Client: The target is a bacterial antibiotic biosynthesis monooxygenase, or possibly one domain of it, and the binder is a 76-residue minibinder.

Target sequence: MHEGKVHVVALFVAAPGKENELAELLESLVEPTRREAGCIRYDLLRGLPGEAGDFAFVEEWENEATLDAHSRSAHLQAVIPKVVPLLGAPANVARYRQIR

Starting binder: EELSAAEFRALFNELQYLLVFLRRARRRLRSDGSRRLRRKYRRTRRRARRLIRRAIRRNPDSLIFRSLEEYLNELA

Predicted complex (target, then binder):
């Protein structure tokens, strides 16, 4: 019955030559998402040289309901289909509970 | 009925895997005429279209799935 906080790590690999375009699209999500009710953290990270991923989001949401509302938000729905053509590998989006 | 959050995630995850495969395979088919790869490309494209159309039937106003349908059409 209880909804606890939900953490998300989303990992992205860009297609060759699409890194900057992908970065711009992902960055465009940051401020609109941070304004959503229930968004506690929404950080865009760039992978260091040699790492498998090019970008990551590290997210924290008040509960599953607020994360679900985010998945239906206009800004996410507009951007996500533009992201898919820029991917060099499938995005990895995983949800977590904090345990410590 | 309407897609649940879990159904949406599963469907979108499968769809993105198929679309990334199609983009990569299309580039390879331009330089490598493998008959086996062409057959897999066509099967994968058909599956992606079925998934998108199923998603649109359940969420007719989805910007995500309608935009992904346009992308799939460009991969033809």
């Amino acid at each position: 019955m209880h909804e606890g906080k939900v953490h998300v790590v989303a990992l992205f690999v860009a297609a060759p030559g699409k890194e900057n375009e992908l970065a711009e699209l992902l960055e465009s999500l940051v401020e609109p998402t941070r304004r959503e009710a229930g968004c506690i953290r929404y950080d865009l990270l760039r992978g260091l040289p040699g790492e498998a991923g090019d970008f990551a989001f590290v997210e924290e949401w008040e509960n599953e309901a607020t994360l679900d509302a985010h998945s239906r938000s206009a800004h996410l729905q507009a951007v996500i289909p533009k992201v898919v053509p820029l991917l060099g590998a499938p995005a990895n989006v995983a949800r977590y509970r904090q345990i410590r | 009925e309407e897609l649940s959050a879990a159904e949406f995630r599963a469907l979108f995850n499968e769809l993105q895997y198929l679309l990334v495969f199609l983009r990569r395979a299309r580039r390879r088919l331009r330089s490598d005429g493998s008959r086996r790869l062409r057959r897999k490309y066509r099967r994968t494209r058909r599956r992606a279209r079925r998934l998108i159309r199923r998603a649109i039937r359940r969420n007719p106003d989805s910007l995500i799935f309608r935009s992904l349908e346009e992308y799939l059409n460009e991969l033809a």

What is the site like?

Consultant: It runs from the target's polar helical residues D68, R72 and Q77, over a hydrophobic patch at I80, P81, V84 and P85, to a loop spanning L87 to A91, with R95 on a nearby strand. The binder covers it with its first and third helices. All the structures and binding changes we discuss are computational predictions, not observations.

Client: Each swap is made in the binder and compared with the baseline, the best design so far. What does A5D do?

Consultant: A5D is expected to enhance affinity and becomes the baseline. In the first helix, A5 only grazes target D68 and R72. Aspartate forms a salt bridge with R72 and rests against D68, while binder R9 gains a salt bridge to D68. The new charge pairing probably outweighs the repulsion between neighboring aspartates.

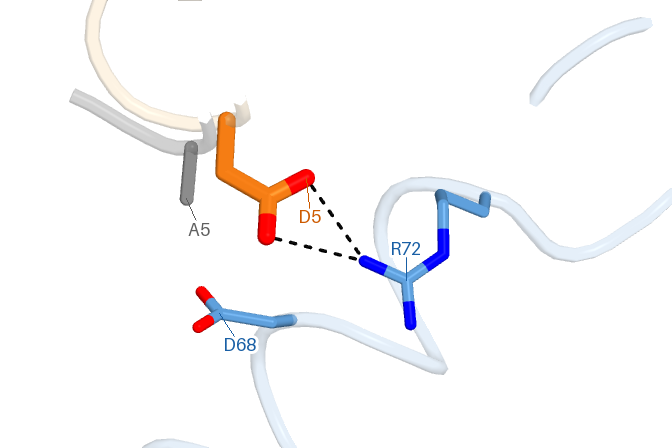
A5D beside target D68 and R72, with the old side chain gray, the new one orange and target residues blue. Throughout, dashed lines are the polar contacts of just the one model drawn; only those that persist from model to model count as bonds in the text.

Client: What about R23Y?

Consultant: It underperforms badly in silico and is dropped. Farther along the first helix, R23 hydrogen-bonds to the backbone of target P85. With tyrosine, the model cannot place the binder reliably. Losing that bond may matter in this baseline, but there are no new contacts to judge from.

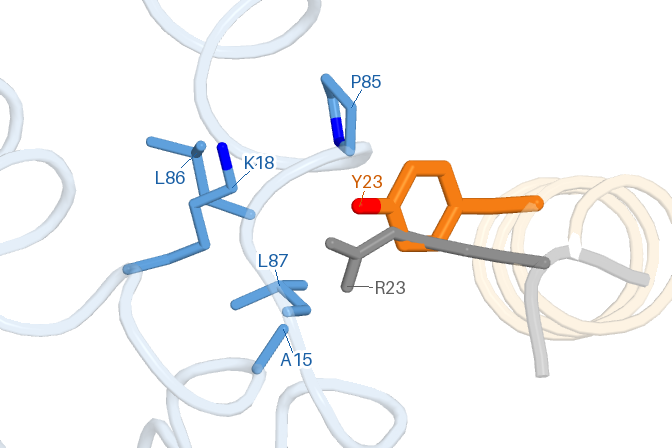
R23Y near target K18, P85 and L87.

Client: And R23Y together with S67A?

Consultant: The pair is expected to reduce affinity sharply. S67, in the third helix, lies against target P81 in the baseline. Trimming it to alanine does not rescue the tyrosine, and the binding position is again uncertain.

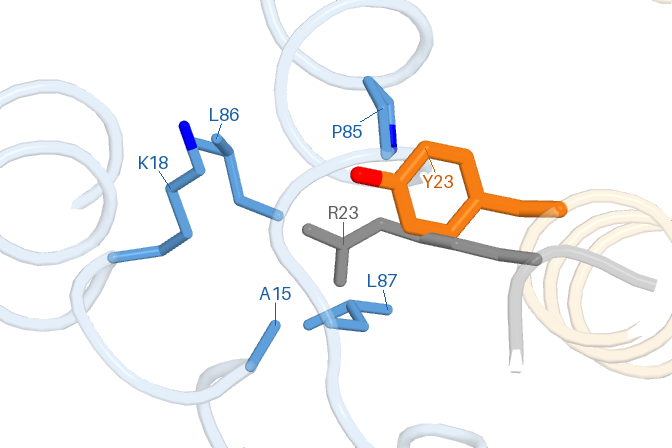
R23Y, from the design with S67A, near target P85 and L87.

Client: How do S4T, F12M and L63Q fare together?

Consultant: They outperform the baseline in silico, and all are carried forward. In the binder's opening loop, T4 makes a backbone hydrogen bond to target R72 that S4 lacked. Binder L3 does likewise, and F8 settles against R72. Flexible M12 keeps the phenylalanine's contact with target I80 but gives up V84, while Q63 leaves target A78, which L63 touched.

Binder I64 also gains target P81, whereas binder L68 loses V84 and R9 loses its salt bridge. A closer fit around R72 may explain the gain, though no single swap can take credit.

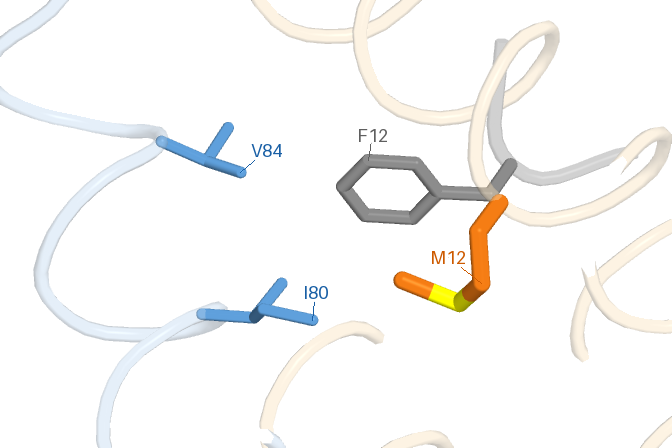
F12M beside target I80 and V84.

Client: What happens with L3H?

Consultant: L3H is expected to reduce affinity. Histidine loses the backbone bond to target R72, and binder T4 and F8 also release R72, while M12 leaves target I80. Binder L68 regains target V84, evidently without compensating. Although the original bond uses the backbone, the side chain may influence how this loop sits.

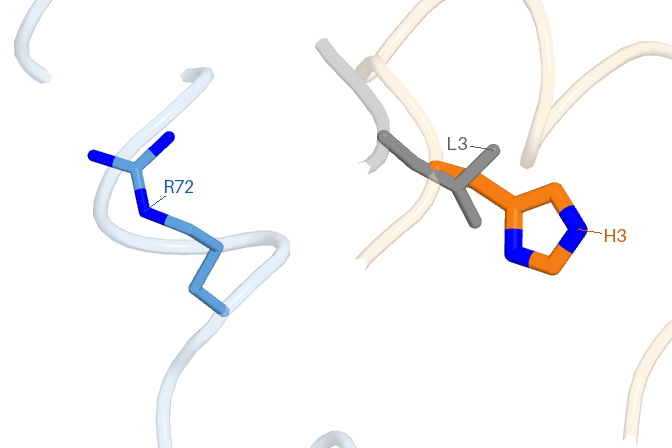
L3H near target R72.

Client: And F8T, in the first helix?

Consultant: This design underperforms in silico. The phenylalanine ring lies against target R72, whose flat, charged end suits an aromatic partner, and short threonine makes no lasting contact. Binder L3 and T4 lose R72, and M12 loses target I80. The R9 salt bridge and the binder's L68 contact return, but the ring appears to be worth more.

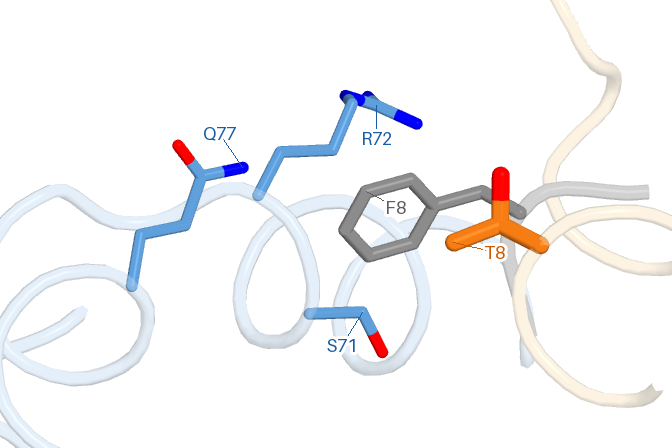
F8T near target S71, R72 and Q77.

Client: What if T4S restores the original serine?

Consultant: Predicted affinity is essentially unchanged, so T4 stays. Serine makes the same backbone bond to target R72. Threonine's extra methyl seems dispensable, which suggests the earlier three-swap gain owes more to F12M, L63Q or both.

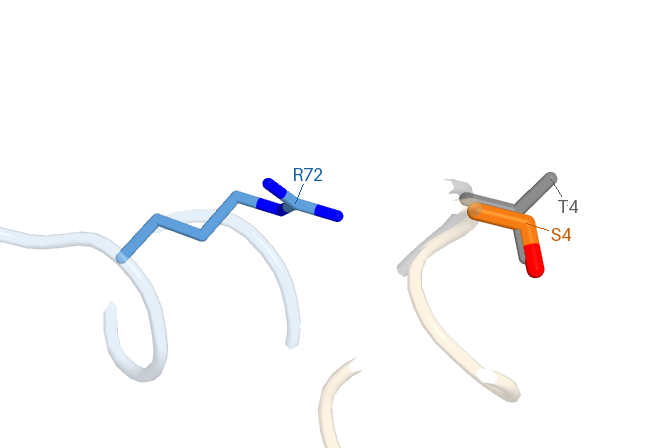
T4S beside target R72.

Client: How does L19F do?

Consultant: A large drop in affinity is expected. L19 sits in the first helix against target V84. Phenylalanine still touches that valine, as binder L68 now does, but T4 and F8 lose target R72 and M12 loses target I80. The bulkier ring may shift the helix, spoiling contacts some distance away.

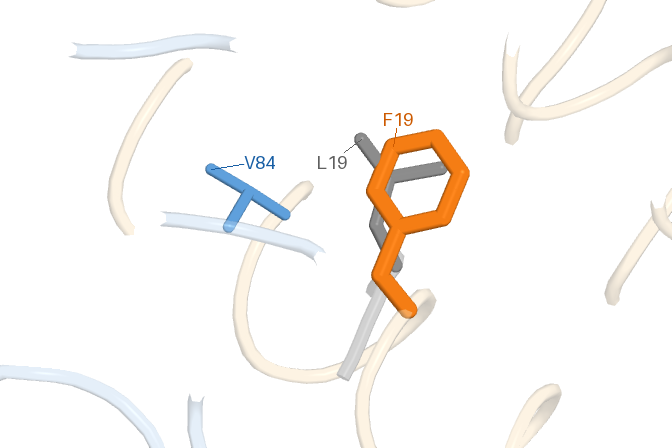
L19F beside target V84.

Client: And L19Q at the same position?

Consultant: It also underperforms by a wide margin in silico. Leucine's contact with target V84 gives way to a complex the model cannot settle on. A polar amide is a poor partner for valine, so this position seems to need both the right size and a hydrophobic surface.

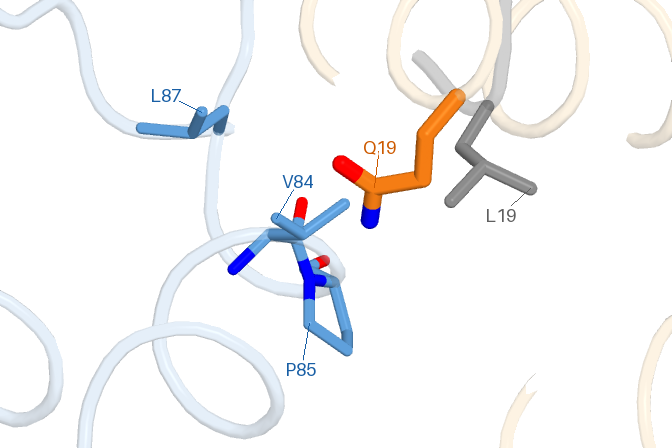
L19Q laid onto the earlier design's pose, near target V84, P85 and L87.

Client: What does F8Y do?

Consultant: F8Y is expected to enhance affinity, giving a new baseline. Tyrosine keeps the ring against target R72 and adds a hydrogen bond to target Q77. Its hydroxyl is the only chemical difference, so that bond is the likely source of the gain.

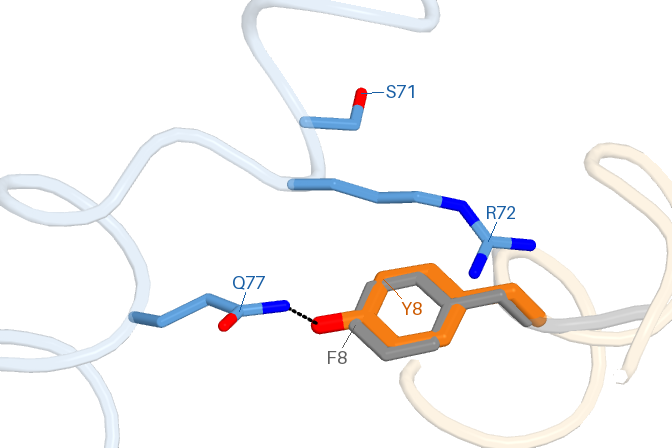
F8Y among target S71, R72 and Q77.

Client: How about S67A alone?

Consultant: It performs about the same in silico and is not kept. Alanine touches target P81 just as serine does, so the hydroxyl appears to add little against the proline ring.

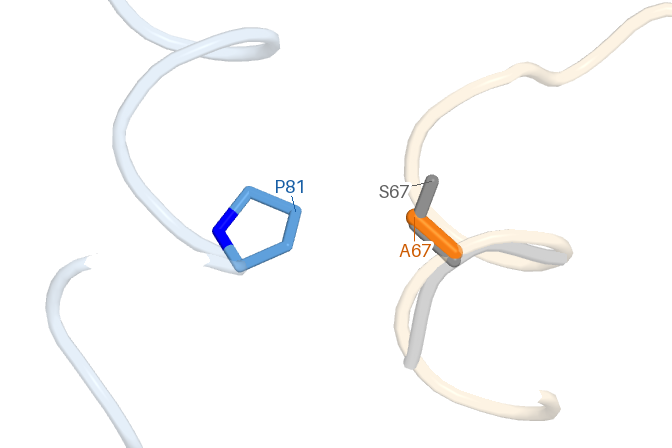
S67A beside target P81.

Client: What comes of D5R, R9K and Y71M?

Consultant: Together they are expected to reduce affinity greatly. In the baseline, binder D5 pairs with target R72, R9 lies along target R95 despite their like charges, and Y71 in the third helix covers target P85. The variant has no dependable placement. Putting arginine beside R72 is a plausible culprit, but the swaps cannot be separated.

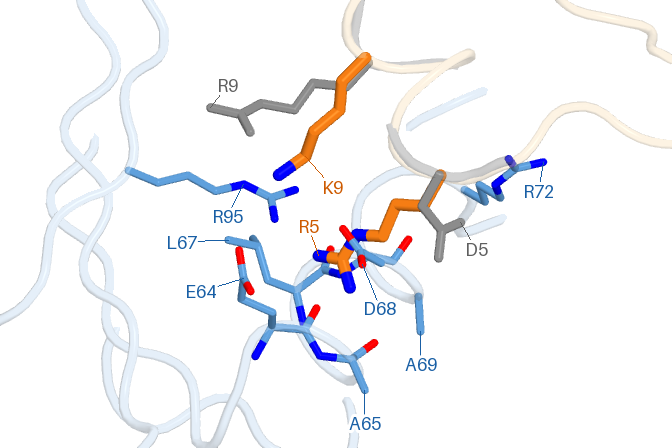
D5R and R9K laid onto the earlier design's pose, near target D68, R72 and R95.

Client: And D5G, R24A and Y71H?

Consultant: That design falls far short of the baseline in silico. Glycine loses the salt bridge and only brushes target D68, S71 and R72. Alanine loses R24's hydrogen bond to the target G88 backbone, and binder T4 and Y8 release R72, with Y8 also leaving target Q77.

H71 keeps target P85 and bonds to the P81 backbone, and binder R23 gains a bond to the target V84 backbone. These additions apparently cannot offset the losses.

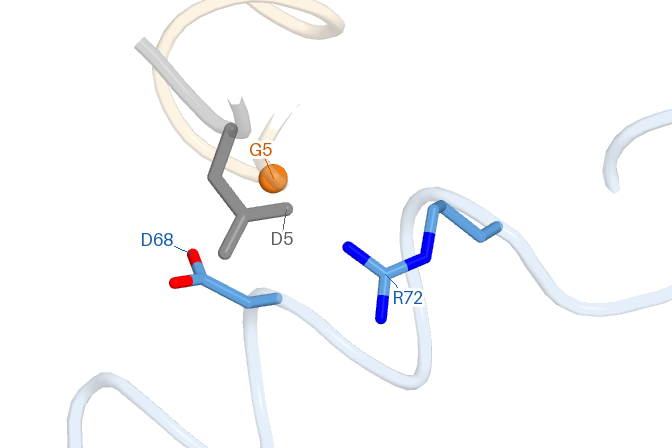
D5G near target D68 and R72.

Client: What about R23Y with Y71N?

Consultant: This pair outperforms in silico, and both swaps enter the baseline. R23 touches target P85 and bonds to the backbones of P85 and L87, whereas Y23 lies across V84 and P85. Binder position 71 leaves P85, with asparagine touching target P81 and hydrogen-bonding to its backbone. Binder Y8 also gains target S71.

Shrinking binder residue 71 may free room over P85 for Y23, which would explain the earlier R23Y results. The baseline has changed elsewhere since then, however, so that remains an inference.

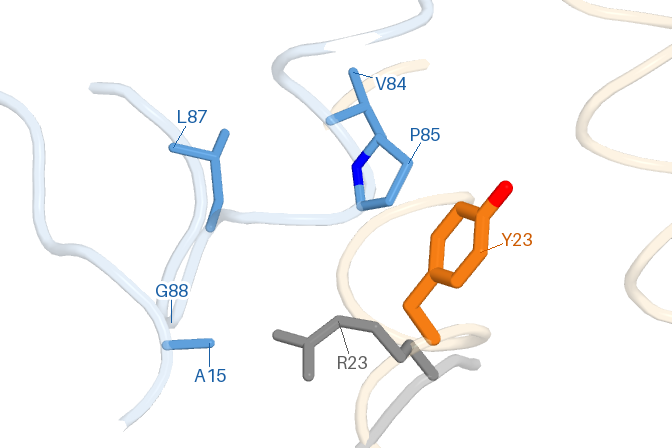
R23Y, from the design with Y71N, near target V84, P85 and L87.

Client: How do Y8S and N13A fare?

Consultant: Affinity is expected to fall. Serine gives up the tyrosine's contacts with target S71, R72 and Q77, and alanine loses N13's faint touch on target A91. Binder L3 and T4 release R72 and M12 leaves target I80, although R9 regains its salt bridge and Q16 reaches target L87. The resemblance to F8T points to the missing ring, without clearing N13A.

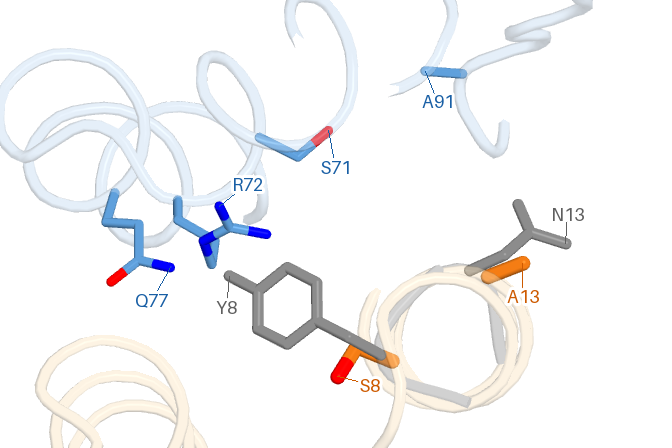
Y8S and N13A near target S71, R72, Q77 and A91.

Client: What does R24Q change?

Consultant: Predicted affinity holds steady, and R24 stays. Glutamine rests against target G88 in place of arginine's hydrogen bond to its backbone. Neither that bond nor the positive charge seems essential.

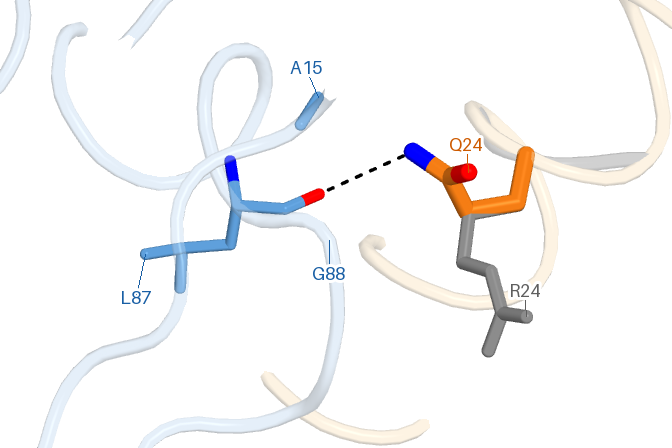
R24Q near target A15, L87 and G88.

Client: And Y23Q?

Consultant: It is roughly level in silico, so Y23 remains. Glutamine still touches target V84 and P85 and adds a bond to the V84 backbone, while binder Y8 loses target S71 and N71 loses its packing against target P81. These changes may cancel, and an aromatic ring is evidently optional here.

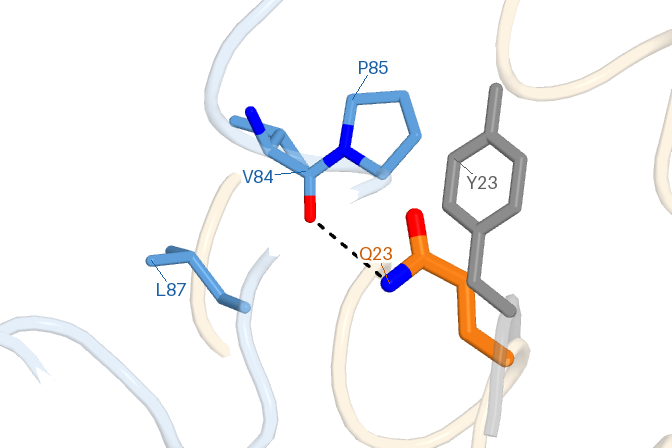
Y23Q near target V84, P85 and L87.

Client: What about D5S with Y23L?

Consultant: The combination underperforms in silico. Serine hydrogen-bonds to target D68 but forfeits the salt bridge with R72. Leucine keeps target P85 but misses V84, which tyrosine and glutamine both reach, and binder N71 loses its packing against target P81. Either swap could be responsible.

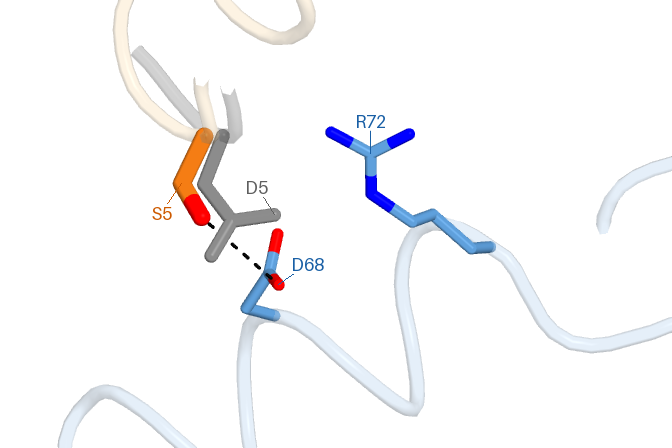
D5S beside target D68 and R72.

Client: And D5K with Q16L?

Consultant: They are expected to reduce affinity substantially. Lysine touches target D68 but forms no salt bridge, binder L3 and T4 lose target R72, and Y8 loses target S71. Midway along the first helix, Q16 lies against target P90 and A91 and bonds to the A91 backbone. Leucine cannot make that side-chain bond and touches target I80 instead. Contacts weaken at both ends of the site, so the blame may be shared.

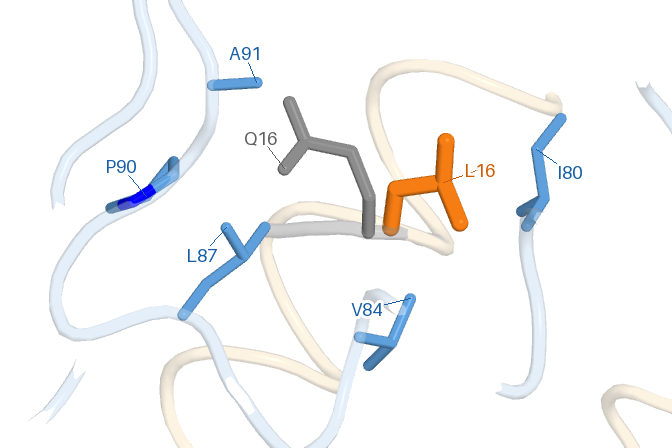
Q16L among target I80, V84, P90 and A91.

Client: Which design is best overall?

Consultant: The baseline carrying S4T, A5D, F8Y, F12M, R23Y, L63Q and Y71N. It far outperforms the starting binder in silico, and its interface is predicted with confidence.

Final binder: EELTDAEYRALMNELQYLLVFLYRARRRLRSDGSRRLRRKYRRTRRRARRLIRRAIRRNPDSQIFRSLEENLNELA

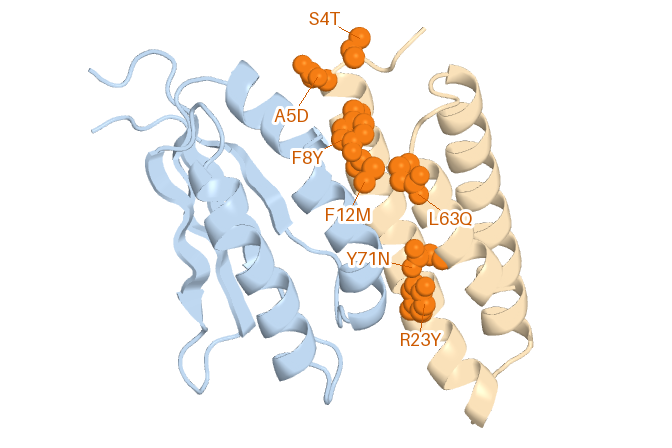
The whole final complex, with the target pale blue, the binder pale orange and the side chains that differ from the start as orange spheres.

Client: So what does this target want from a binder?

Consultant: The predictions favor surrounding target R72 with an aspartate at binder position 5, backbone bonds from positions 3 and 4, and an aromatic ring at 8, preferably tyrosine to reach target Q77. Over the hydrophobic patch, they favor leucine at 19 against target V84, and tyrosine or glutamine at 23 alongside asparagine at 71. M12 and I64 cover target I80, and Q16, Y17 and V20 meet the loop around target P90, though none of these is tested alone. Binder positions 4, 24 and 67 tolerate the modest swaps tried.

The predictions argue against histidine at binder position 3, small residues at 8, a bulky or polar residue at 19, and probably tyrosines at both 23 and 71. Every design that replaces D5 also fares worse, although always with other swaps present. Above all, they favor keeping the contacts around target R72, since gains elsewhere repeatedly fail to make up for losing them.